# Side-chain replacements in a nanobody against an SLH domain-containing protein

The nanobody (VHH) covers a surface made of a short helical stretch, the acidic loop that follows it, and a more distant segment bearing leucine and proline. The target is an SLH domain-containing protein from Eubacteriales, and the sequence shown may be a single domain of it.

Target: MDLNRFTELMNEYRTTLRDNDAGDWSKESRQWAISTGLVKGSGTLPNGEPNYMWEDMPTRETLVEMMYRLAKMMGQA

Starting binder: QVQLVESGGGLVQPGGSLRLSCAASGFPVSDNWMSWVRQAPGEGFEWVSSISKRGFIYDGDSAKGRFTTSRDDAKNTLYLQMSNLQPEDTGVYYCATRHRVDKYGRVFSWGQGTQVTVSS

Modelled complex:
């Protein structure tokens, strides 16, 4: 398997996450994150709602961005 | 017990059409991601199309513009309408589903496949 094929497989897998599906256990925190703007989504689903990709693995820079948003909401950044 | 049974394959001439069916039992098709995957002779598996629990349809490059995925929740059946078939579409077509087994665990189930042969 080469890097091009690995990238294709990752994109195919990520397509399966474009339903905003998630476990019930995280419902309250997901609702809170949307309402506060901590999570803003990346693009849209076919019905027009923001694509949150709840089951995607975040990159380090994505995680840092969410931390920065939290700090700004609390007046610390 | 989860079971998936594909049908509707056959021999068709180039430019022809076929409708594949995937009868599911042991779970509602509306509760799971469902996918069509194919394998040409001597090749690896290729993702064709998927439908989400909420009915969102996502197509691979080979399916765009020619294949239509749909689901009949009352009949618990997934469909693939194929049109303008070409010899390159020859292969075994499988339906597959992904089940959540815990917070992070996933299990895939596959049918036995149905043969599609496009030849003059």
């Amino acid at each position: 398997m080469d890097l091009n094929r690995f990238t294709e497989l990752m994109n195919e897998y990520r397509t399966t996450l474009r339903d905003n599906d998630a476990g019930d256990w995280s419902k309250e925190s997901r609702q809170w994150a949307i309402s506060t703007g901590l999570v803003k989504g990346s693009g849209t689903l076919p019905n027009g709602e923001p694509n949150y990709m709840w089951e995607d693995m975040p990159t380090r820079e994505t995680l840092v961005e969410m931390m920065y948003r939290l700090a700004k909401m609390m007046g610390q950044a | 017990q989860v079971q998936l049974v594909e049908s509707g394959g056959g021999l068709v001439q180039p430019g022809g059409s076929l409708r594949l069916s995937c009868a599911a039992s042991g779970f509602p098709v509306s509760d799971n991601w469902m996918s069509w995957v194919r394998q040409a002779p001597g090749e690896g598996f290729e993702w064709v199309s998927s439908i989400s629990k909420r009915g969102f349809i996502y197509d691979g490059d080979s399916a765009k513009g020619r294949f239509t995925t749909s689901r009949d929740d009352a009949k618990n059946t997934l469909y693939l309408q194929m049109s303008n078939l070409q010899p390159e579409d020859t292969g075994v077509y499988y339906c597959a589903t992904r089940h959540r087994v815990d917070k992070y665990g996933r299990v895939f189930s596959w049918g036995q496949g149905t043969q599609v042969t496009v030849s003059s």

Every structure, and every gain, loss or lack of change in binding, is a computational estimate and not a measurement. Numbering is sequential along each chain and follows no antibody scheme. Each trial makes a pair of replacements in the binder and is compared with the baseline, the best design up to that point.

Trial 1. S52D and F56I alter CDR2, where binder Ser52 hydrogen-bonds to target Asp19 and binder Phe56 rests against target Asp19, Leu45, Pro46 and Asn47. Placed in the baseline, the pair shifts predicted binding unfavorably. The variant has no reliable placement on the target, so its contacts are unknown. A carboxylate beside Asp19 would be repelled, and isoleucine lacks the broad face of the ring; either could contribute.

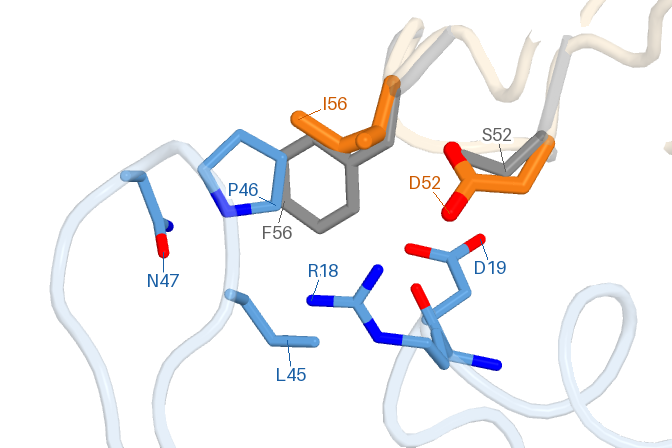
S52D and F56I laid onto the baseline pose near target Asp19, Leu45 and Pro46, with old side chains gray, new ones orange and target residues blue. Throughout, dashed lines are the polar contacts of just the one model drawn; the text goes by what most predictions agree on, which may be fewer bonds.

Trial 2. W33K and S52N change binder Trp33 in CDR1, which lies against target Thr15 and Thr16 and hydrogen-bonds to the Thr16 backbone, and Ser52, the partner of target Asp19. Predicted affinity is compromised, and the model settles on no dependable pose. Lysine may put a charge where a neutral donor fits, and asparagine may be too large for the serine's space.

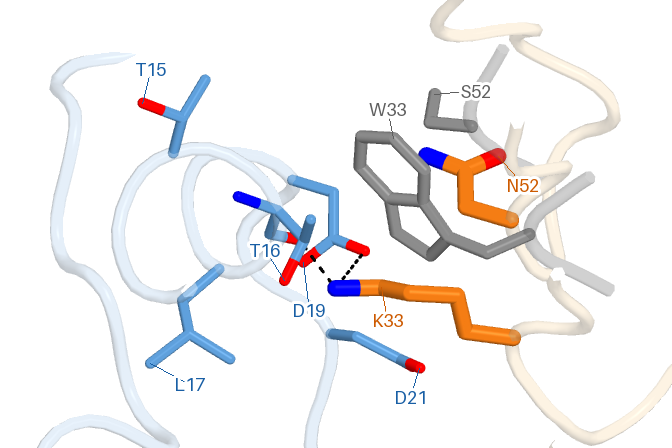
W33K and S52N beside target Thr15, Thr16 and Asp19.

Trial 3. S52Y and R54T both concern CDR2 residues that grip target Asp19. Binder Ser52 hydrogen-bonds to it, while Arg54 leans on it, bonds to it through backbone atoms and forms a salt bridge with target Glu49. The pair is predicted to weaken binding, and the complex is uncertain. Tyrosine probably crowds the loop, and threonine cannot supply a charge for Glu49.

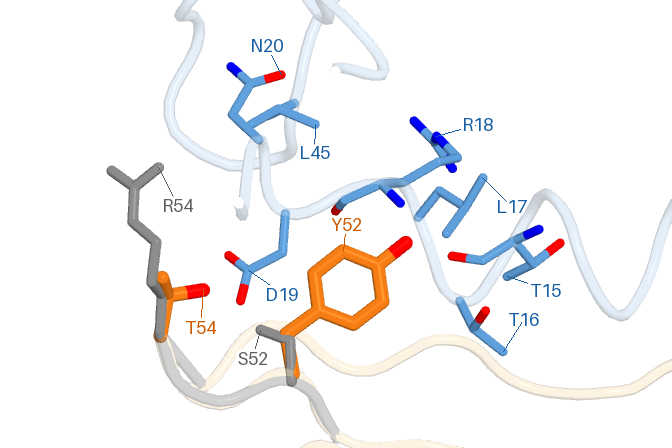
S52Y and R54T laid onto the baseline pose near target Arg18, Asp19 and Asn20.

Trial 4. R54W and R100G replace binder Arg54, paired with target Glu49, and Arg100 in CDR3, paired with target Asp21 and Glu55. This binder is expected to bind more weakly than the baseline. No trustworthy pose emerges. Both replacements remove a positive charge facing acidic residues, a plausible cost that cannot be divided between them.

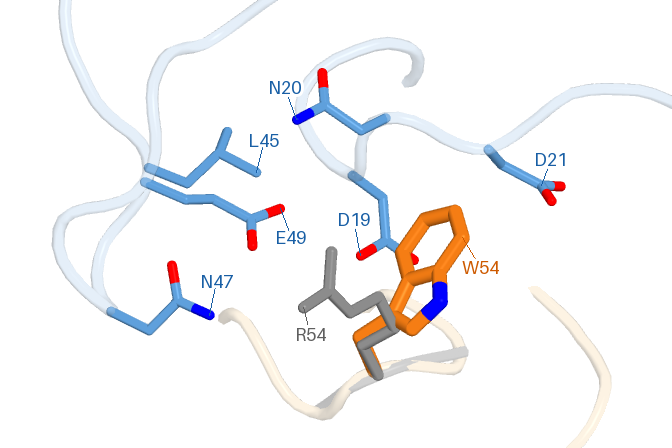
R54W laid onto the baseline pose near target Asp19, Asn47 and Glu49.

Trial 5. K53R and Y58H fall in CDR2. Binder Lys53 forms a salt bridge with target Asp21 and a backbone hydrogen bond to Asp19; Tyr58 contacts target Thr15, Arg18 and Pro46 and hydrogen-bonds to the Arg18 backbone. The modelled effect on binding is negative, with the placement unresolved. Arginine preserves the charge, though not the shape, of lysine, and histidine may be too short to reach the Arg18 backbone.

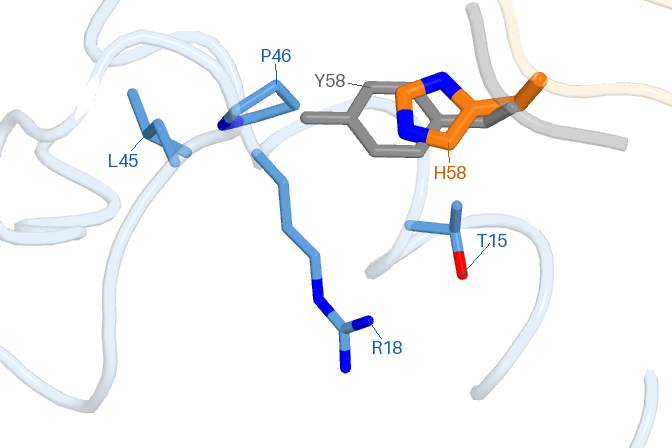
Y58H beside target Thr15, Arg18 and Pro46.

Trial 6. F56T and Y58L exchange the aromatic residues of CDR2, which both touch target Pro46 and between them span Thr15 to Asn47. The prediction is a worse binder, without a credible docked structure. The smaller side chains probably leave this surface poorly covered, and leucine has no hydroxyl for the target's Arg18 backbone.

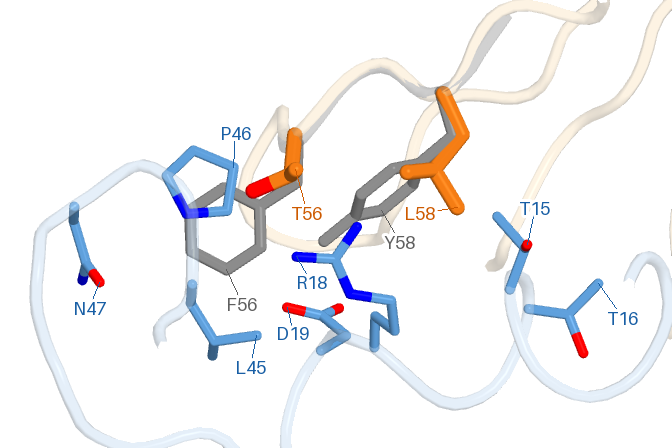
F56T and Y58L laid onto the baseline pose near target Arg18, Leu45 and Pro46.

Trial 7. P28T and W33Q alter CDR1. Binder Pro28 has no persistent target contact, while Trp33 touches target Thr15 and Thr16 and bonds to the Thr16 backbone. The pair shifts predicted binding strongly in the favorable direction, and both replacements enter the baseline. Gln33 keeps the backbone bond and adds a hydrogen bond to Thr16 itself. Binder Trp47 gains contact with Thr16, and Lys53 loses its backbone bond to target Asp19. A slim, neutral amide seems to suit the threonine, although Thr28, still away from the target, could contribute indirectly.

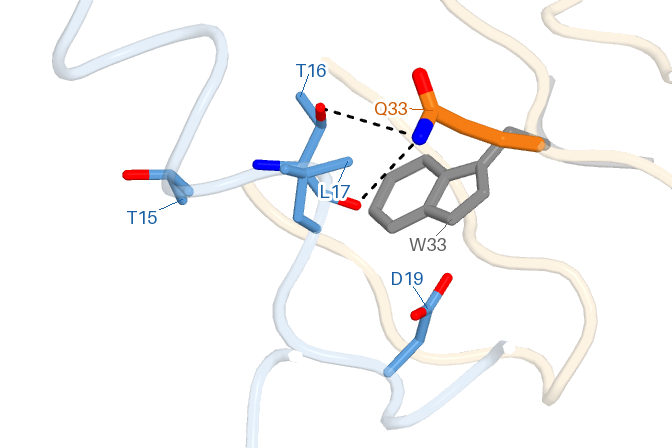
W33Q beside target Thr15, Thr16 and Leu17.

Trial 8. R54K and D102G change binder Arg54, which in this baseline holds the salt bridge to target Glu49, and Asp102 in CDR3, which makes no lasting contact. Predicted affinity is improved, and both are carried forward. Lys54 retains the salt bridge and hydrogen-bonds to the target's Asp19 backbone, while binder Arg98 gains a hydrogen bond to target Tyr13. Gly102 stays clear of the target, but removing a negative charge may help near an acidic surface.

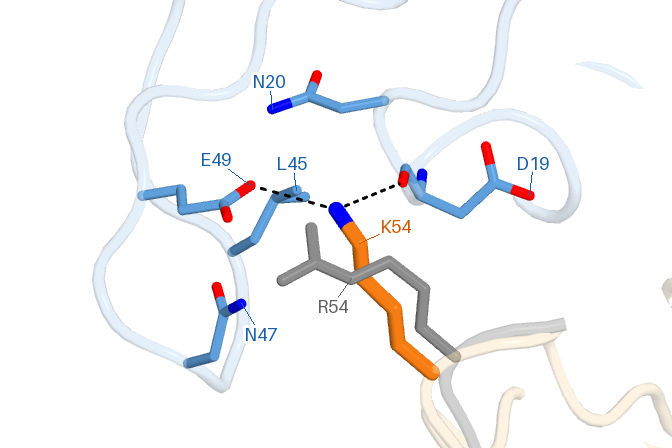
R54K beside target Asp19 and Glu49.

Trial 9. F56Y and R100F involve binder Phe56, set against target Asp19, Leu45, Pro46 and Asn47, and Arg100, which bridges target Asp21 and Glu55, touches Ala22 and bonds to its backbone. The pair is predicted to weaken binding greatly. Tyr56 keeps most of the ring's contacts and hydrogen-bonds to Asn47, whereas Phe100 touches only target Gly23. Binder Arg106 picks up Asp21, but contacts from binder Trp47, Lys53 and Arg98 to target Thr15, Asp21 and Tyr13, respectively, are lost. The missing Arg100 salt bridges are the likelier cause, although the tyrosine is not tested alone.

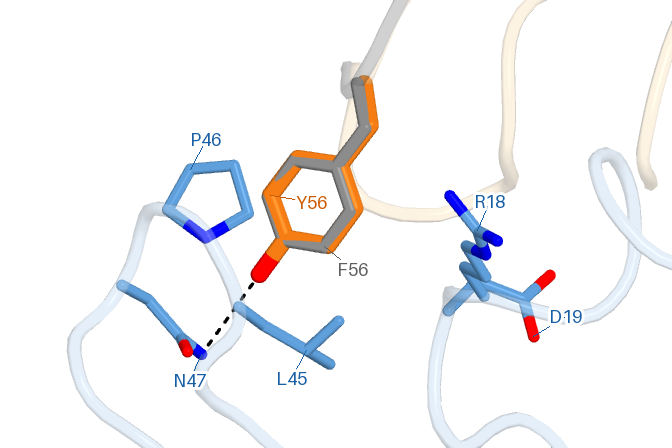
F56Y beside target Leu45, Pro46 and Asn47.

Trial 10. Q33R and S52K replace binder Gln33, bonded to the target's Thr16 backbone, and Ser52, now simply resting against target Asp19. This binder is expected to bind far more weakly than the baseline, and its position on the target is indeterminate. Positive charge is apparently not useful everywhere on this acidic surface, perhaps because these sites lack room for long charged side chains.

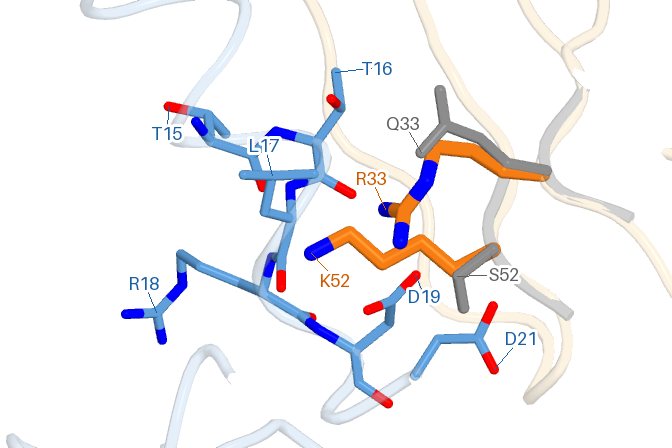
Q33R and S52K laid onto the baseline pose near target Thr16 and Asp19.

Trial 11. F56R and Y58I change binder Phe56, at the target's Leu45 and Pro46 patch, and Tyr58, which contacts target Thr15 and Arg18 and bonds to the Arg18 backbone. The computed effect on binding is strongly negative. No pose is well supported. Arginine is probably a poor match for the nonpolar patch, and isoleucine cannot reproduce the tyrosine's hydrogen bond.

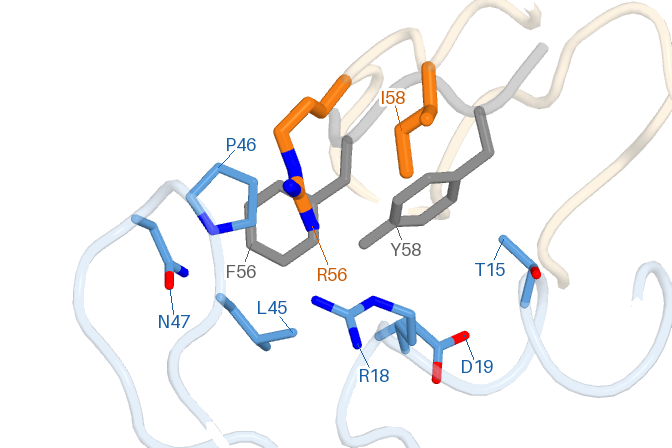
F56R and Y58I beside target Arg18, Leu45 and Pro46.

Trial 12. R106K and F108E lie in CDR3, where binder Arg106 forms a salt bridge with target Glu55 and Phe108 makes no sustained contact. The prediction is a better binder, and both replacements join the baseline. Lys106 pairs with target Asp21 as well as Glu55. Binder Arg98 regains a hydrogen bond to target Thr16, giving up its bond to Tyr13 and a salt bridge with Glu55. The compact lysine tip may fit better between the carboxylates. Glu108 remains off the interface, so contacts do not explain any share it has.

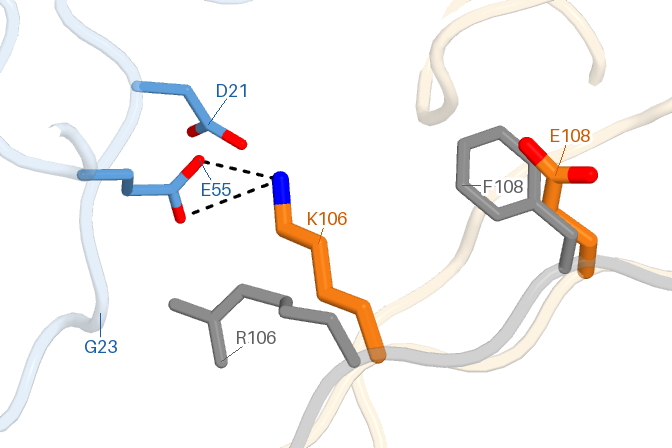
R106K and F108E with target Asp21, Gly23 and Glu55.

Trial 13. R100N and K103L also alter CDR3. Binder Arg100 bridges target Asp21 and Glu55 and lies along Ala22 and Gly23; Lys103 rests on target Trp25 and bonds to it through its own backbone. The pair shifts predicted binding sharply for the worse, leaving no reliable complex. Asparagine lacks the charge and reach of arginine, and leucine may pair less well with the tryptophan ring than a long cationic side chain does.

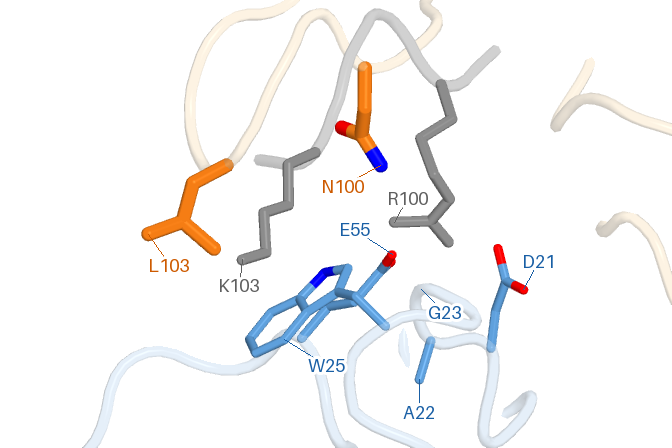
R100N and K103L beside target Asp21, Trp25 and Glu55.

Trial 14. S50Q and R100M change binder Ser50 in CDR2, which only grazes target Thr16, and Arg100, the partner of target Asp21 and Glu55. Predicted affinity is severely compromised, and the binder's placement is doubtful. Methionine has length but no charge, consistent with a need for a cation at position 100. Glutamine could also crowd Thr16.

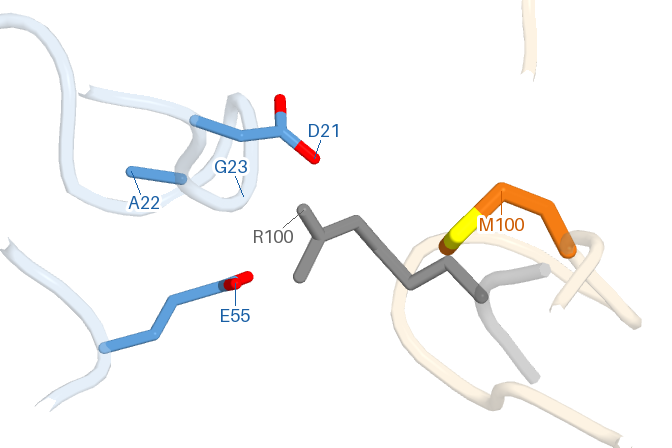
R100M laid onto the baseline pose near target Asp21, Ala22 and Glu55.

Trial 15. S52D and R98H replace binder Ser52, beside target Asp19, and Arg98 in CDR3, which lies against target Tyr13 and hydrogen-bonds to Thr16. The pair is predicted to weaken binding substantially. The model offers no convincing pose. As in trial 1, aspartate would face a like charge, and histidine may fall short of the arginine's partners.

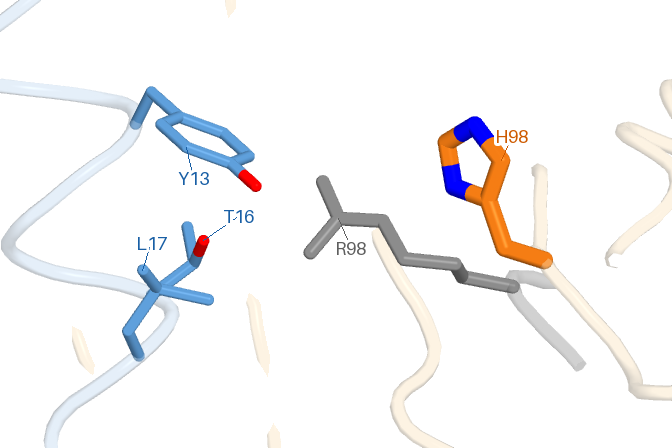
R98H laid onto the baseline pose near target Tyr13, Thr16 and Leu17.

Trial 16. Q33F and K103P involve binder Gln33, bonded to the target's Thr16 backbone, and Lys103, which contacts target Trp25 and makes a backbone bond to it. This binder is expected to bind much more weakly than the baseline, and its contacts cannot be assigned. The phenylalanine side chain cannot donate a hydrogen bond, and proline may distort the CDR3 backbone at Trp25.

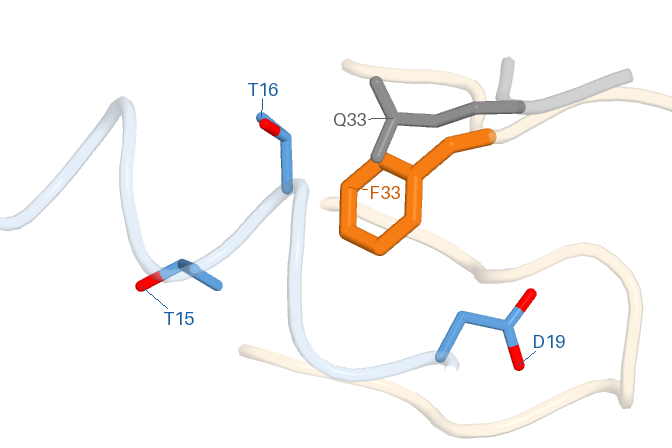
Q33F beside target Thr15, Thr16 and Asp19.

Trial 17. Q33H and K106R change binder Gln33, the partner of the target's Thr16 backbone, and Lys106, which bridges target Asp21 and Glu55. The modelled effect on binding is large and negative. His33 touches Thr16 without the hydrogen bond, and Arg106 contacts Glu55 but not Asp21. This mirrors trial 12 and suggests a preference for lysine at 106, though the lost bond at 33 could matter as much.

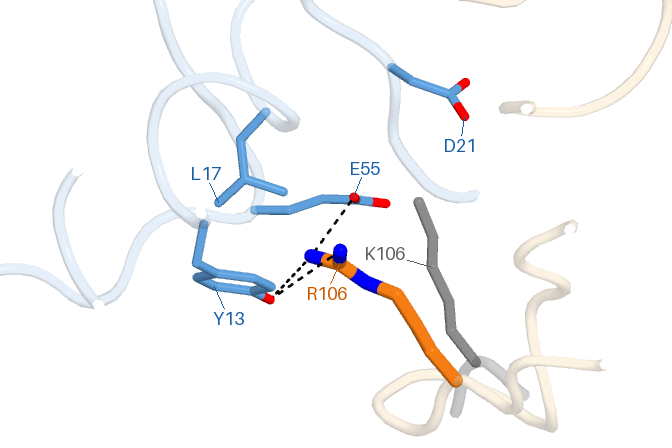
K106R beside target Asp21 and Glu55.

The best design overall comes from trial 12 and carries P28T, W33Q, R54K, D102G, R106K and F108E. It is predicted to bind far better than the starting binder, with moderate confidence in the modelled interface.

Final binder: QVQLVESGGGLVQPGGSLRLSCAASGFTVSDNQMSWVRQAPGEGFEWVSSISKKGFIYDGDSAKGRFTTSRDDAKNTLYLQMSNLQPEDTGVYYCATRHRVGKYGKVESWGQGTQVTVSS

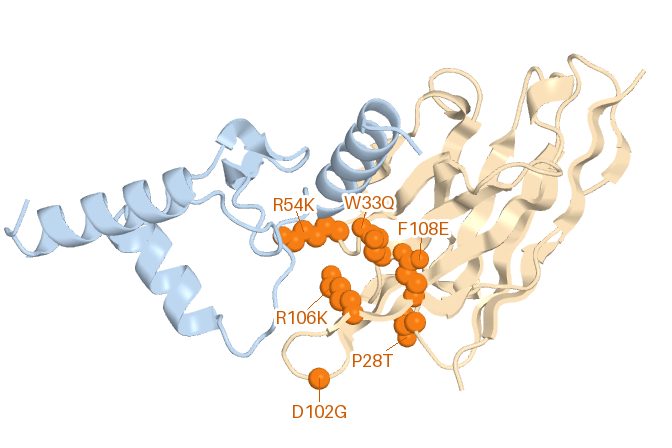
The whole final complex, with the target pale blue, the binder pale orange and side chains that differ from the start as orange spheres.

Because all replacements come in pairs, the preferences of single positions remain inferences. The predictions favor positive side chains aimed at the target's carboxylates: binder Lys53 at Asp21, Lys54 at Glu49, and Arg100 and Lys106 at both Asp21 and Glu55. Along the target helix they favor a neutral amide at binder position 33 for the Thr16 backbone, with Arg98 reaching Tyr13 and Thr16. In the binder framework, Trp47 covers target Glu12, Thr15 and Thr16, and the Phe45 backbone bonds to target Arg5. The models also favor aromatic cover, with binder Phe56 over target Leu45 and Pro46, Tyr58 at target Arg18, and Tyr104 joining Lys103 against target Trp25.

The predictions argue against anything larger than serine at binder position 52, neutral residues at 54 or 100, nonaromatic residues at 56 or 58, and charged or ring-bearing substitutes for Gln33. They favor charge where it meets a particular carboxylate, and compact polar side chains beside target Thr16 and Asp19.